# Swapping side chains on a minibinder for a Rhodococcus lipoprotein

The target is a predicted lipoprotein from Rhodococcus that carries a conserved Yx(FWY)xxD motif. Its binding site has three parts: a basic and hydrophobic stretch near the N-terminus, a helical patch midway along the chain, and loops that mix nonpolar side chains with lysines.

Target sequence: MKKRTLLAQTVGLGAALVLLSGCGSDTAAQDAQSNSPAPKASAAPASPTPSDAAPVAQLGATSTALGDVVTDAAGYTLYWFTQDTPTTSACVGQCATIWPPTLGAPKAADGTDLPGTLGTVTRPDGGAQQAVYDGRPLYRFAKDDAPGQTNGEGVKGQWHVALVTPAPTAPAAGQ

Starting binder, a helical miniprotein of 78 residues: SFANRFANEFIRAYLKSDDDEYEREYLRENLRILIRAGKREIAREIVRLLIELFEMLDGYSERIDEFERFLKEVLKEL

A model of the two together, with the target as the first chain:
Amino acid sequence: MKKRTLLAQTVGLGAALVLLSGCGSDTAAQDAQSNSPAPKASAAPASPTPSDAAPVAQLGATSTALGDVVTDAAGYTLYWFTQDTPTTSACVGQCATIWPPTLGAPKAADGTDLPGTLGTVTRPDGGAQQAVYDGRPLYRFAKDDAPGQTNGEGVKGQWHVALVTPAPTAPAAGQ
Amino acid sequence: SFANRFANEFIRAYLKSDDDEYEREYLRENLRILIRAGKREIAREIVRLLIELFEMLDGYSERIDEFERFLKEVLKEL
């Protein structure tokens, strides 16, 4: 059992902490005169620049009662959203809190056979690249707590596991 | 914003919890702290954001639907 710190205390200054209002209104600022010799600030040396390599989303596969599903590198089931298209992701903002997008260019993990087409879509809520499998942008589901769970299937009739080989659409499915 | 961060952290923890009474008390205590600090509008925003998040799970389980109803009642009091 984990005890959680009351988050409002970090803003509302609970417990007699008025730290935010004490953000140093002390204007005893002085200074400066000028012309001081340059202090030796230890310059941060050239830190390695952030990696310029595009992120990669390694995709796996696992068997479930719903068929073989696409997973992320940790083995968590990935899902698609019925309102998405191959070029747009409609689950943004708070939707993405419940359905975190799988970020990065997709690549099949070693030993995984993924016959579907891999691609990316640029997210409208920040420009990150989201992995796409068979024309469907991929997401996790926040209520899946372990690999192999498929708790997101059928949520609101709009969320479905990403099958490794999707069943063909029946000819009678409203063409 | 603080309200978005709070709401997101709350629902992530809530979805891993099985103790709804604890989660209700945790939320009430945080809202009370905000109100006592003069931040009632932030408290309202948190509850509205939580309602939006829980509505994305409408029908997922009775537990979640019942918590959504609790959030709506809390909003009426703010």
């Amino acid at each position: 059992m984990k005890k959680r710190t009351l988050l409002a205390q970090t803003v509302g200054l609970g417990a007699a902490l008025v730290l935010l209002s004490g953000c140093g209104s002390d204007t005893a600022a002085q200074d400066a005169q000028s012309n001081s010799p340059a202090p030796k600030a230890s310059a941060a040396p050239a830190s390695p620049t952030p990696s310029d390599a595009a992120p990669v989303a390694q995709l796996g596969a696992t068997s479930t009662a719903l068929g073989d599903v696409v997973t992320d590198a940790a083995g968590y089931t990935l899902y698609w959203f019925t309102q998405d298209t191959p070029t747009t992701s409609a689950c943004v903002g708070q939707c993405a809190t419940i359905w975190p997008p799988t970020l990065g260019a997709p690549k099949a993990a070693d030993g995984t056979d993924l016959p579907g087409t891999l691609g990316t879509v640029t997210r409208p809520d920040g420009g990150a690249q989201q992995a796409v499998y068979d024309g469907r942008p991929l997401y996790r589901f926040a209520k899946d707590d372990a690999p192999g769970q498929t708790n997101g299937e059928g949520v609101k009739g709009q969320w479905h596991v990403a099958l490794v080989t999707p069943a063909p659409t029946a000819p009678a499915a409203g063409q | 914003s603080f309200a978005n961060r709070f709401a997101n952290e709350f629902i992530r923890a809530y979805l891993k919890s099985d103790d709804d009474e604890y989660e209700r008390e945790y939320l009430r205590e945080n809202l009370r702290i905000l109100i006592r600090a003069g931040k009632r509008e932030i408290a309202r925003e948190i509850v509205r954001l939580l309602i939006e998040l829980f509505e994305m799970l409408d029908g997922y389980s009775e537990r979640i639907d019942e918590f959504e109803r609790f959030l709506k009642e809390v909003l009426k009091e703010l």

All structures and binding outcomes here are computed rather than measured. Each variant is made from, and compared with, the best design so far, called the parent sequence. Swaps are always in the binder, and target residues are labelled as such.

## Helix 3 against the helical patch and loops

After Leu53→Tyr, the predicted affinity for the target is much lower. In the parent sequence, Leu53 of helix 3 rests against target Gln94, Thr97 and Ile98. With tyrosine there, the binder has no reliable placement on the target, so its new contacts cannot be read. A likely explanation is that a space suited to leucine cannot take a long, rigid ring tipped with a hydroxyl.

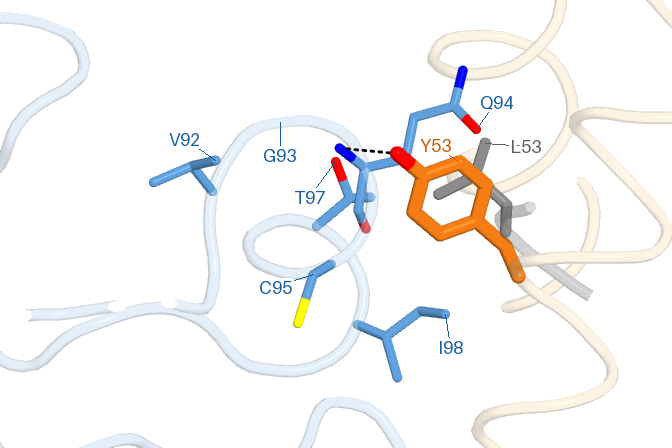
Leu53→Tyr near target Gln94, Cys95, Thr97 and Ile98, with the old side chain in gray, the new one in orange and target residues in blue. The close-ups each come from a single predicted structure, whose polar contacts are dashed; the text goes by what most predictions agree on, which may be fewer bonds.

Leu57→Phe, one turn along the same helix, greatly weakens the predicted affinity. Leu57 nestles against target Ile98 and Phe141, linking the helical patch to the loops, whereas the variant yields no dependable complex. Phenylalanine is also hydrophobic, which suggests that size and shape matter here as well.

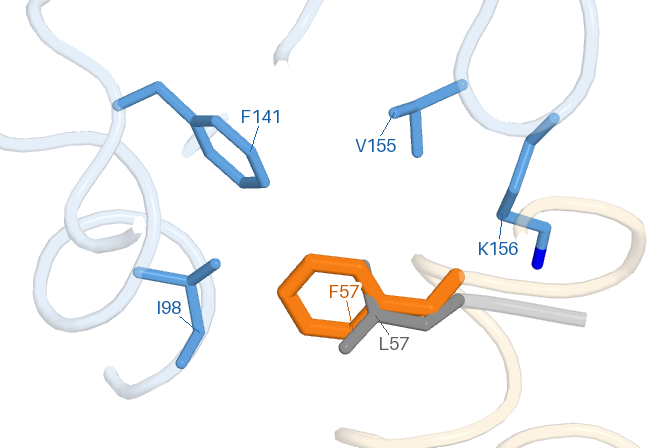
Leu57→Phe with target Ile98, Phe141, Val155 and Lys156.

## Helices 1 and 2 along the N-terminal stretch

With Ile33→Ala, interaction with the target is expected to be strongly disfavoured. Ile33 in helix 2 lies against target Leu6 and Ala8, and trimming it to a methyl group leaves the binding mode uncertain. The missing carbons probably supported packing, either against the target or within the binder.

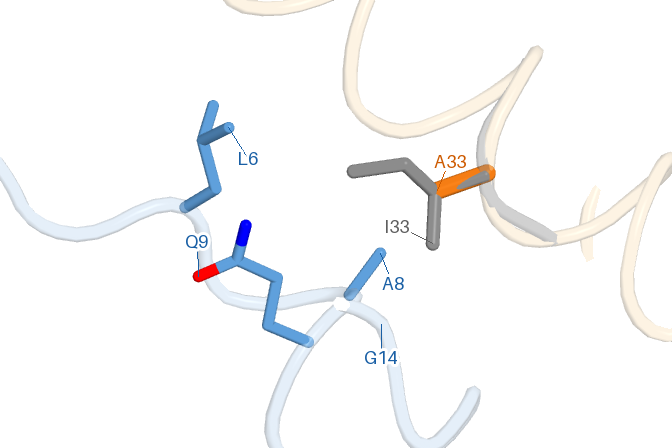
Ile33→Ala, laid onto the parent's pose, near target Leu6, Ala8 and Gln9.

The Ala13→Glu + Asn30→Thr + Ala37→Ser variant is predicted to bind less tightly than the parent sequence. Ala13 in helix 1 sits against target Arg4. In helix 2, Asn30 touches target Leu6 and hydrogen-bonds to the backbone of target Leu7 and Ala8, while Ala37 has no consistent partner. The variant cannot be placed with confidence. Threonine may be too short to reach the backbone as asparagine does, but the three effects cannot be separated.

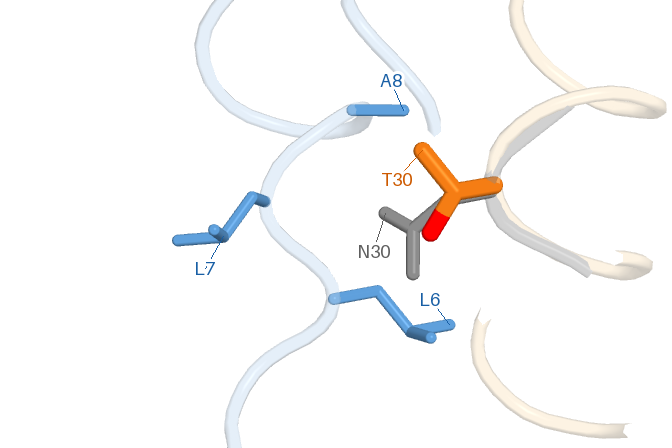
Asn30→Thr, laid onto the parent's pose, beside target Leu6, Leu7 and Ala8.

After Glu9→Phe, the computed affinity is far lower. Glu9 in helix 1 only grazes target Leu7, and although a ring might seem a good partner for leucine, no trustworthy bound arrangement emerges. So faint an original contact does not explain the size of the loss.

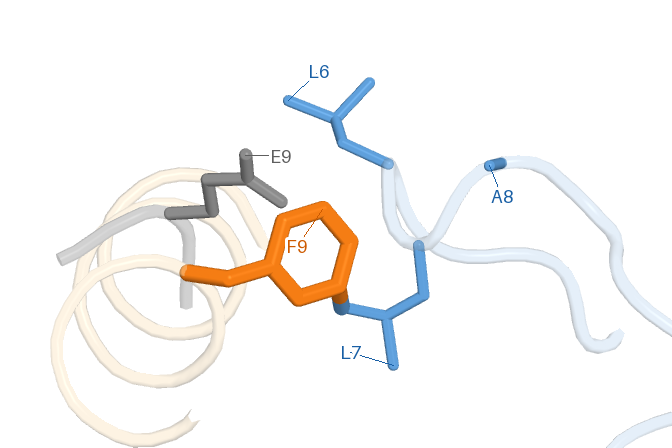
Glu9→Phe beside target Leu6, Leu7 and Ala8.

Ala13→Asp weakens the predicted affinity. Alanine's contact with target Arg4 gives way to an uncertain pose, even though aspartate could in principle pair with arginine. Both variants with an acid at position 13 lose ground, which hints that this spot suits a small, uncharged side chain.

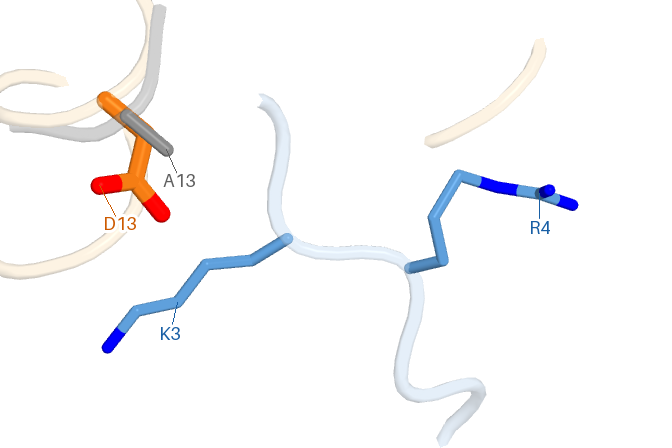
Ala13→Asp next to target Lys3 and Arg4.

## Around helix 3 and the loop that follows it

Under Arg12→Glu + Leu49→Lys + Leu53→Phe, the modelled interaction is strongly disfavoured. Arg12 in helix 1 brushes target Thr97, and Leu49 in helix 3 brushes target Gln94, so only Leu53 is firmly engaged beforehand. The variant has no well-defined position on the target. A ring at position 53 may crowd the helical patch, as suspected for tyrosine, though the charge changes could also contribute.

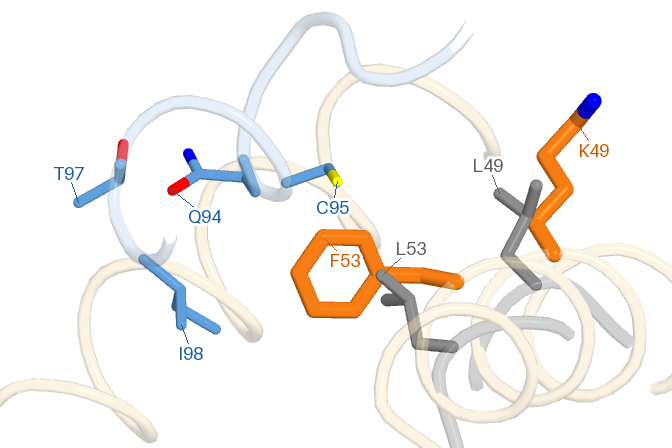
Leu53→Phe and Leu49→Lys with target Gln94, Cys95, Thr97 and Ile98.

The Tyr60→Val variant is expected to bind more tightly than the parent sequence. Tyr60, in the loop after helix 3, spreads across target Phe141, Lys143, Asn151 and Val155, and valine keeps only the contact with target Val155. The contacts do not account for the gain, although a smaller residue may let the loop settle more comfortably. This variant becomes the parent sequence.

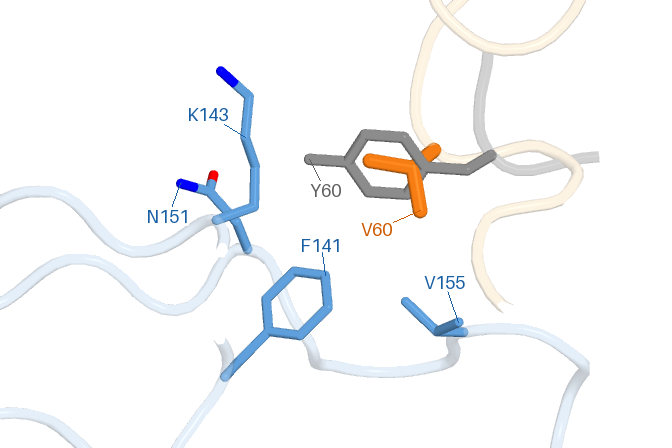
Tyr60→Val among target Phe141, Lys143, Asn151 and Val155.

After Leu49→Asn + Glu52→Asn + Val60→Thr, the predicted affinity is higher. Where leucine hardly reached target Gln94, Asn49 packs against it and forms hydrogen bonds, including one involving backbone. Amides make good partners because each can both donate and accept. Asn52, also in helix 3, only skims that glutamine, as glutamate did. Thr60 retains valine's branched shape and its contact with target Val155, while adding a hydrogen bond to target Lys143.

Nearby, Leu57 now leans on target Lys143, Ser61 hydrogen-bonds to it, and the like charge of binder Arg63 is no longer close to it. Ile11 loses its contact with target Ile98. Better polar pairing plausibly explains the gain, but no single swap can claim it. All three are carried into the parent sequence.

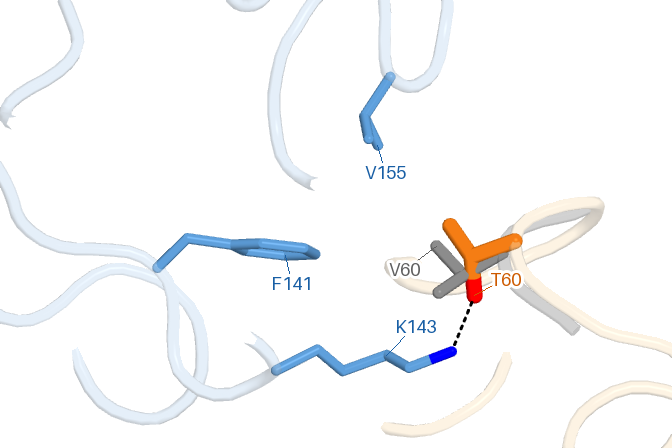
Val60→Thr with target Phe141, Lys143 and Val155.

## Across the faces of helices 1, 2 and 3

Phe2→Asn + Leu15→Gln + Asn30→Leu sharply weakens the computed affinity. In the current parent, Phe2 has no stable target contact, Leu15 further along helix 1 lies against target Ala142 and Lys143, and Asn30 touches target Leu6. The variant gives no reliable complex. Glutamine may spoil the nonpolar packing at position 15, and a leucine side chain at 30 cannot hydrogen-bond, but neither effect is isolated.

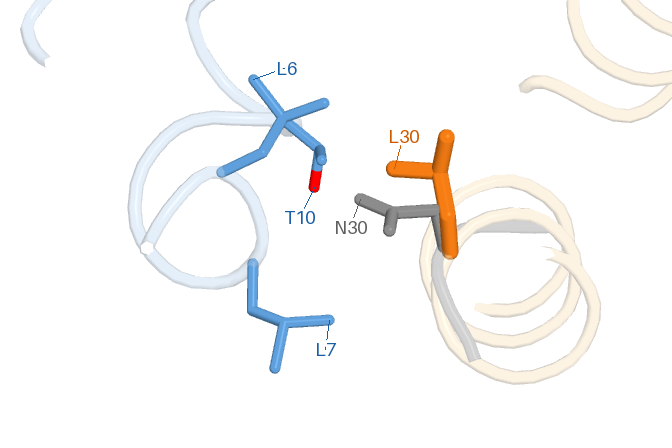
Asn30→Leu, laid onto the parent's pose, near target Leu6, Leu7 and Thr10.

With Ala7→Thr, interaction is predicted to be strongly disfavoured. Ala7 in helix 1 makes no lasting contact with the target. Threonine just reaches target Gln94, and the backbone hydrogen bond between Asn49 and that residue disappears. These small changes hardly explain so large a drop. Threonine's branching, which suits helices less well than alanine does, may disturb the binder itself.

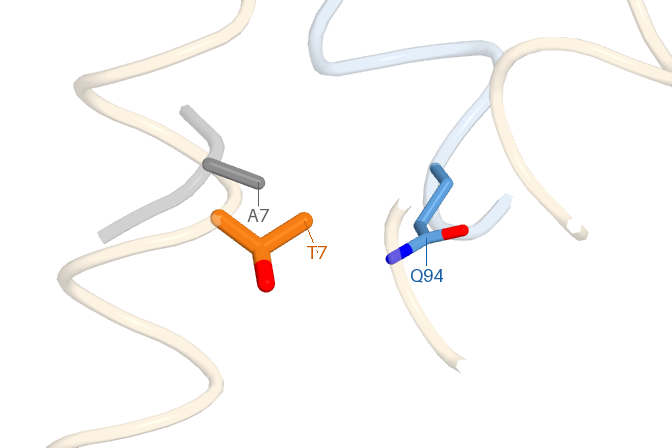
Ala7→Thr near target Gln94.

The Leu57→Glu variant is expected to bind far less tightly than the parent sequence. Leu57 packs against target Ile98, Phe141 and Lys143, and with glutamate the binder's placement becomes uncertain. Burying a carboxylate against nonpolar side chains probably costs more than the neighbouring lysine could repay.

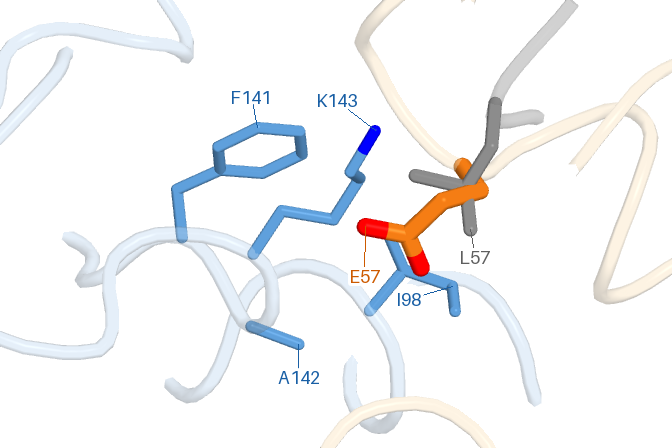
Leu57→Glu, laid onto the parent's pose, with target Ile98, Phe141, Ala142 and Lys143.

After Ile33→Asn, the modelled affinity is much lower. Ile33 has no consistent target contact in this parent, and asparagine gains none, while Asn49 loses a hydrogen bond to target Gln94. Local contacts offer no explanation. Taken with the alanine variant, the result suggests that a bulky hydrophobic residue here helps hold the binder in shape.

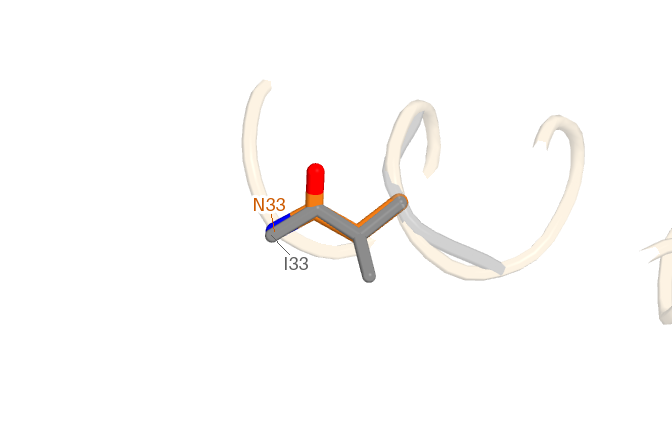
Ile33→Asn, with the old binder laid onto the new pose and no target residue close enough to be drawn.

Leu53→Glu greatly weakens the predicted affinity. Leucine's fit against target Gln94, Thr97 and Ile98 is replaced by a complex too uncertain to interpret. A charged group would probably have to shed water here with no opposite charge to meet. Alongside the aromatic swaps, this points to a need for a medium-sized, nonpolar side chain.

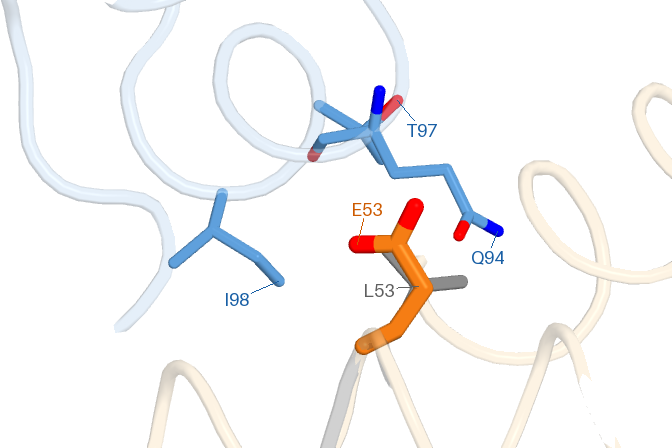
Leu53→Glu, laid onto the parent's pose, against target Gln94, Thr97 and Ile98.

Under Leu57→Phe, now in a parent carrying Thr60, the computed interaction is again strongly disfavoured. Leucine contacts target Ile98, Phe141 and Lys143, whereas phenylalanine yields no dependable pose. Removing the bulky Tyr60 has apparently not made a ring at position 57 acceptable.

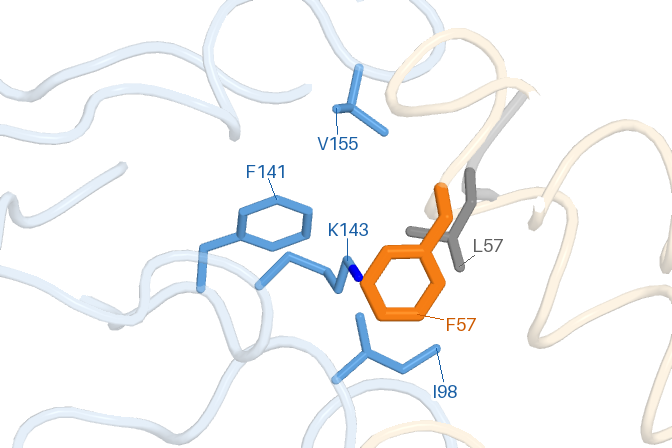
Leu57→Phe with target Ile98, Phe141, Lys143 and Val155.

## The rim of the interface

The Phe2→Leu + Glu29→Asp + Asp58→Ile variant is predicted to bind less tightly than the parent sequence. Leu2 in helix 1 and Asp29 in helix 2 pick up glancing contacts with target Leu7 and Leu6, respectively, where their predecessors had nothing stable. In the loop, Ile58 gives up aspartate's light touch on target Lys156, and Asn49 also loses a hydrogen bond to target Gln94. The polar losses may outweigh the faint gains, but the responsible swap is unknown.

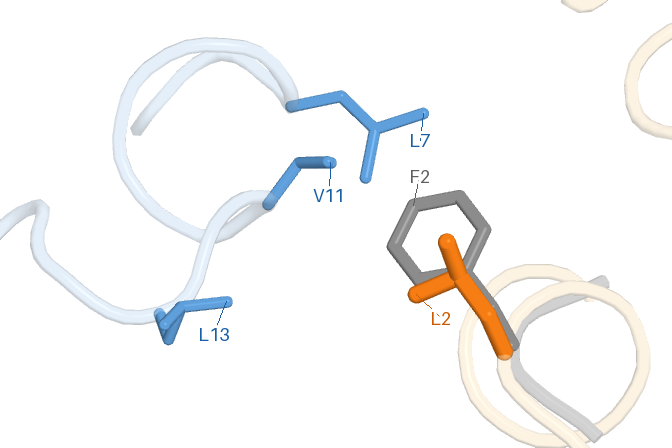
Phe2→Leu near target Leu7, Val11 and Leu13.

After Asn4→Glu, the predicted affinity is higher. Asn4 grazes target Gln94, while glutamate makes no regular contact, so the interface does not explain the gain. An acid near the start of helix 1 may stabilise it by complementing the helix dipole. Asn49 loses its backbone hydrogen bond to target Gln94, as it did with Ala7→Thr, which suggests that this bond is not decisive. Glu4 joins the parent sequence.

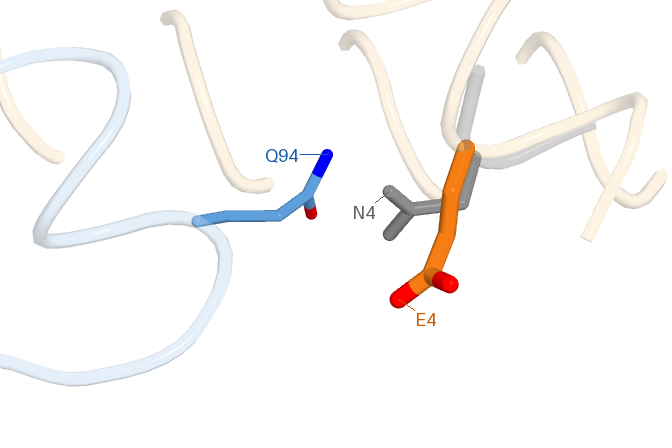
Asn4→Glu near target Gln94.

Asp58→Glu improves the computed affinity. This loop residue touches target Lys156 only lightly both before and after, so the contacts show no clear cause. The longer side chain may bring the same negative charge to a better position near the lysine. The swap is kept.

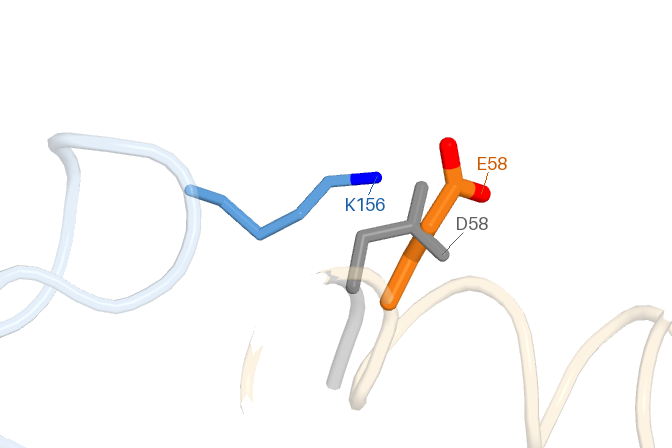
Asp58→Glu beside target Lys156.

## The interface as a whole

The best design overall carries Asn4→Glu + Leu49→Asn + Glu52→Asn + Asp58→Glu + Tyr60→Thr. It is predicted to bind far better than the starting binder, and its interface is modelled with confidence.

Final sequence: SFAERFANEFIRAYLKSDDDEYEREYLRENLRILIRAGKREIAREIVRNLINLFEMLEGTSERIDEFERFLKEVLKEL

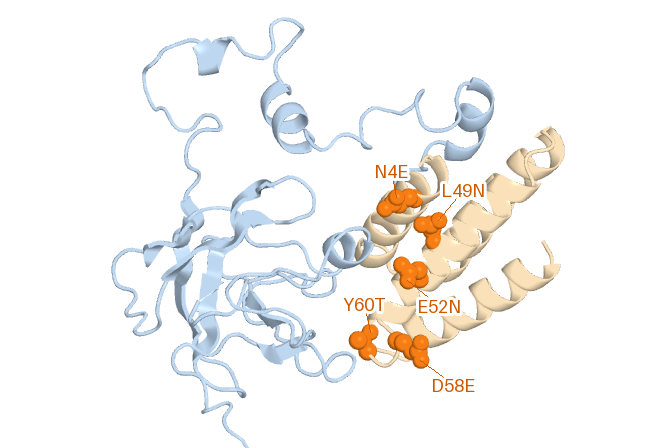
The whole final complex, with the target in pale blue, the binder in pale orange and the side chains that differ from the start as orange spheres.

The predictions favour an aliphatic centre on helix 3. Leu53, Met56 and Leu57 gather around target Ile98, with Leu57 also reaching target Phe141 and Lys143. Leucine is preferred at 53 and 57, where every variant with a ring or an acid fares much worse.

Around that centre, they favour compact hydrogen-bonding side chains. In the final model, Asn8, Asn49 and Asn52 bond to target Gln94, and Asn8 also bonds to target Thr97. Thr60 and Ser61 bond to target Lys143, and Glu55 makes a backbone hydrogen bond with target Lys156. Position 60 does better with a small branched residue than with tyrosine, and glutamate is favoured at rim positions 4 and 58 despite making little or no contact.

Along the target's N-terminal stretch, the predictions favour keeping the starting residues. Phe6 covers target Leu7, Ala13 sits against target Arg4, and Glu23 forms a salt bridge with that arginine. Tyr22, Tyr26 and Asn30 hydrogen-bond to the target backbone, while Ile33 meets target Ala8. The swaps to avoid on these two helices are threonine at 7, phenylalanine at 9, an acid at 13, and a small or polar residue at 33. Keeping Asn30, along with Leu15 against target Ala142 and Lys143, also looks prudent, although both were changed only in combination with other swaps.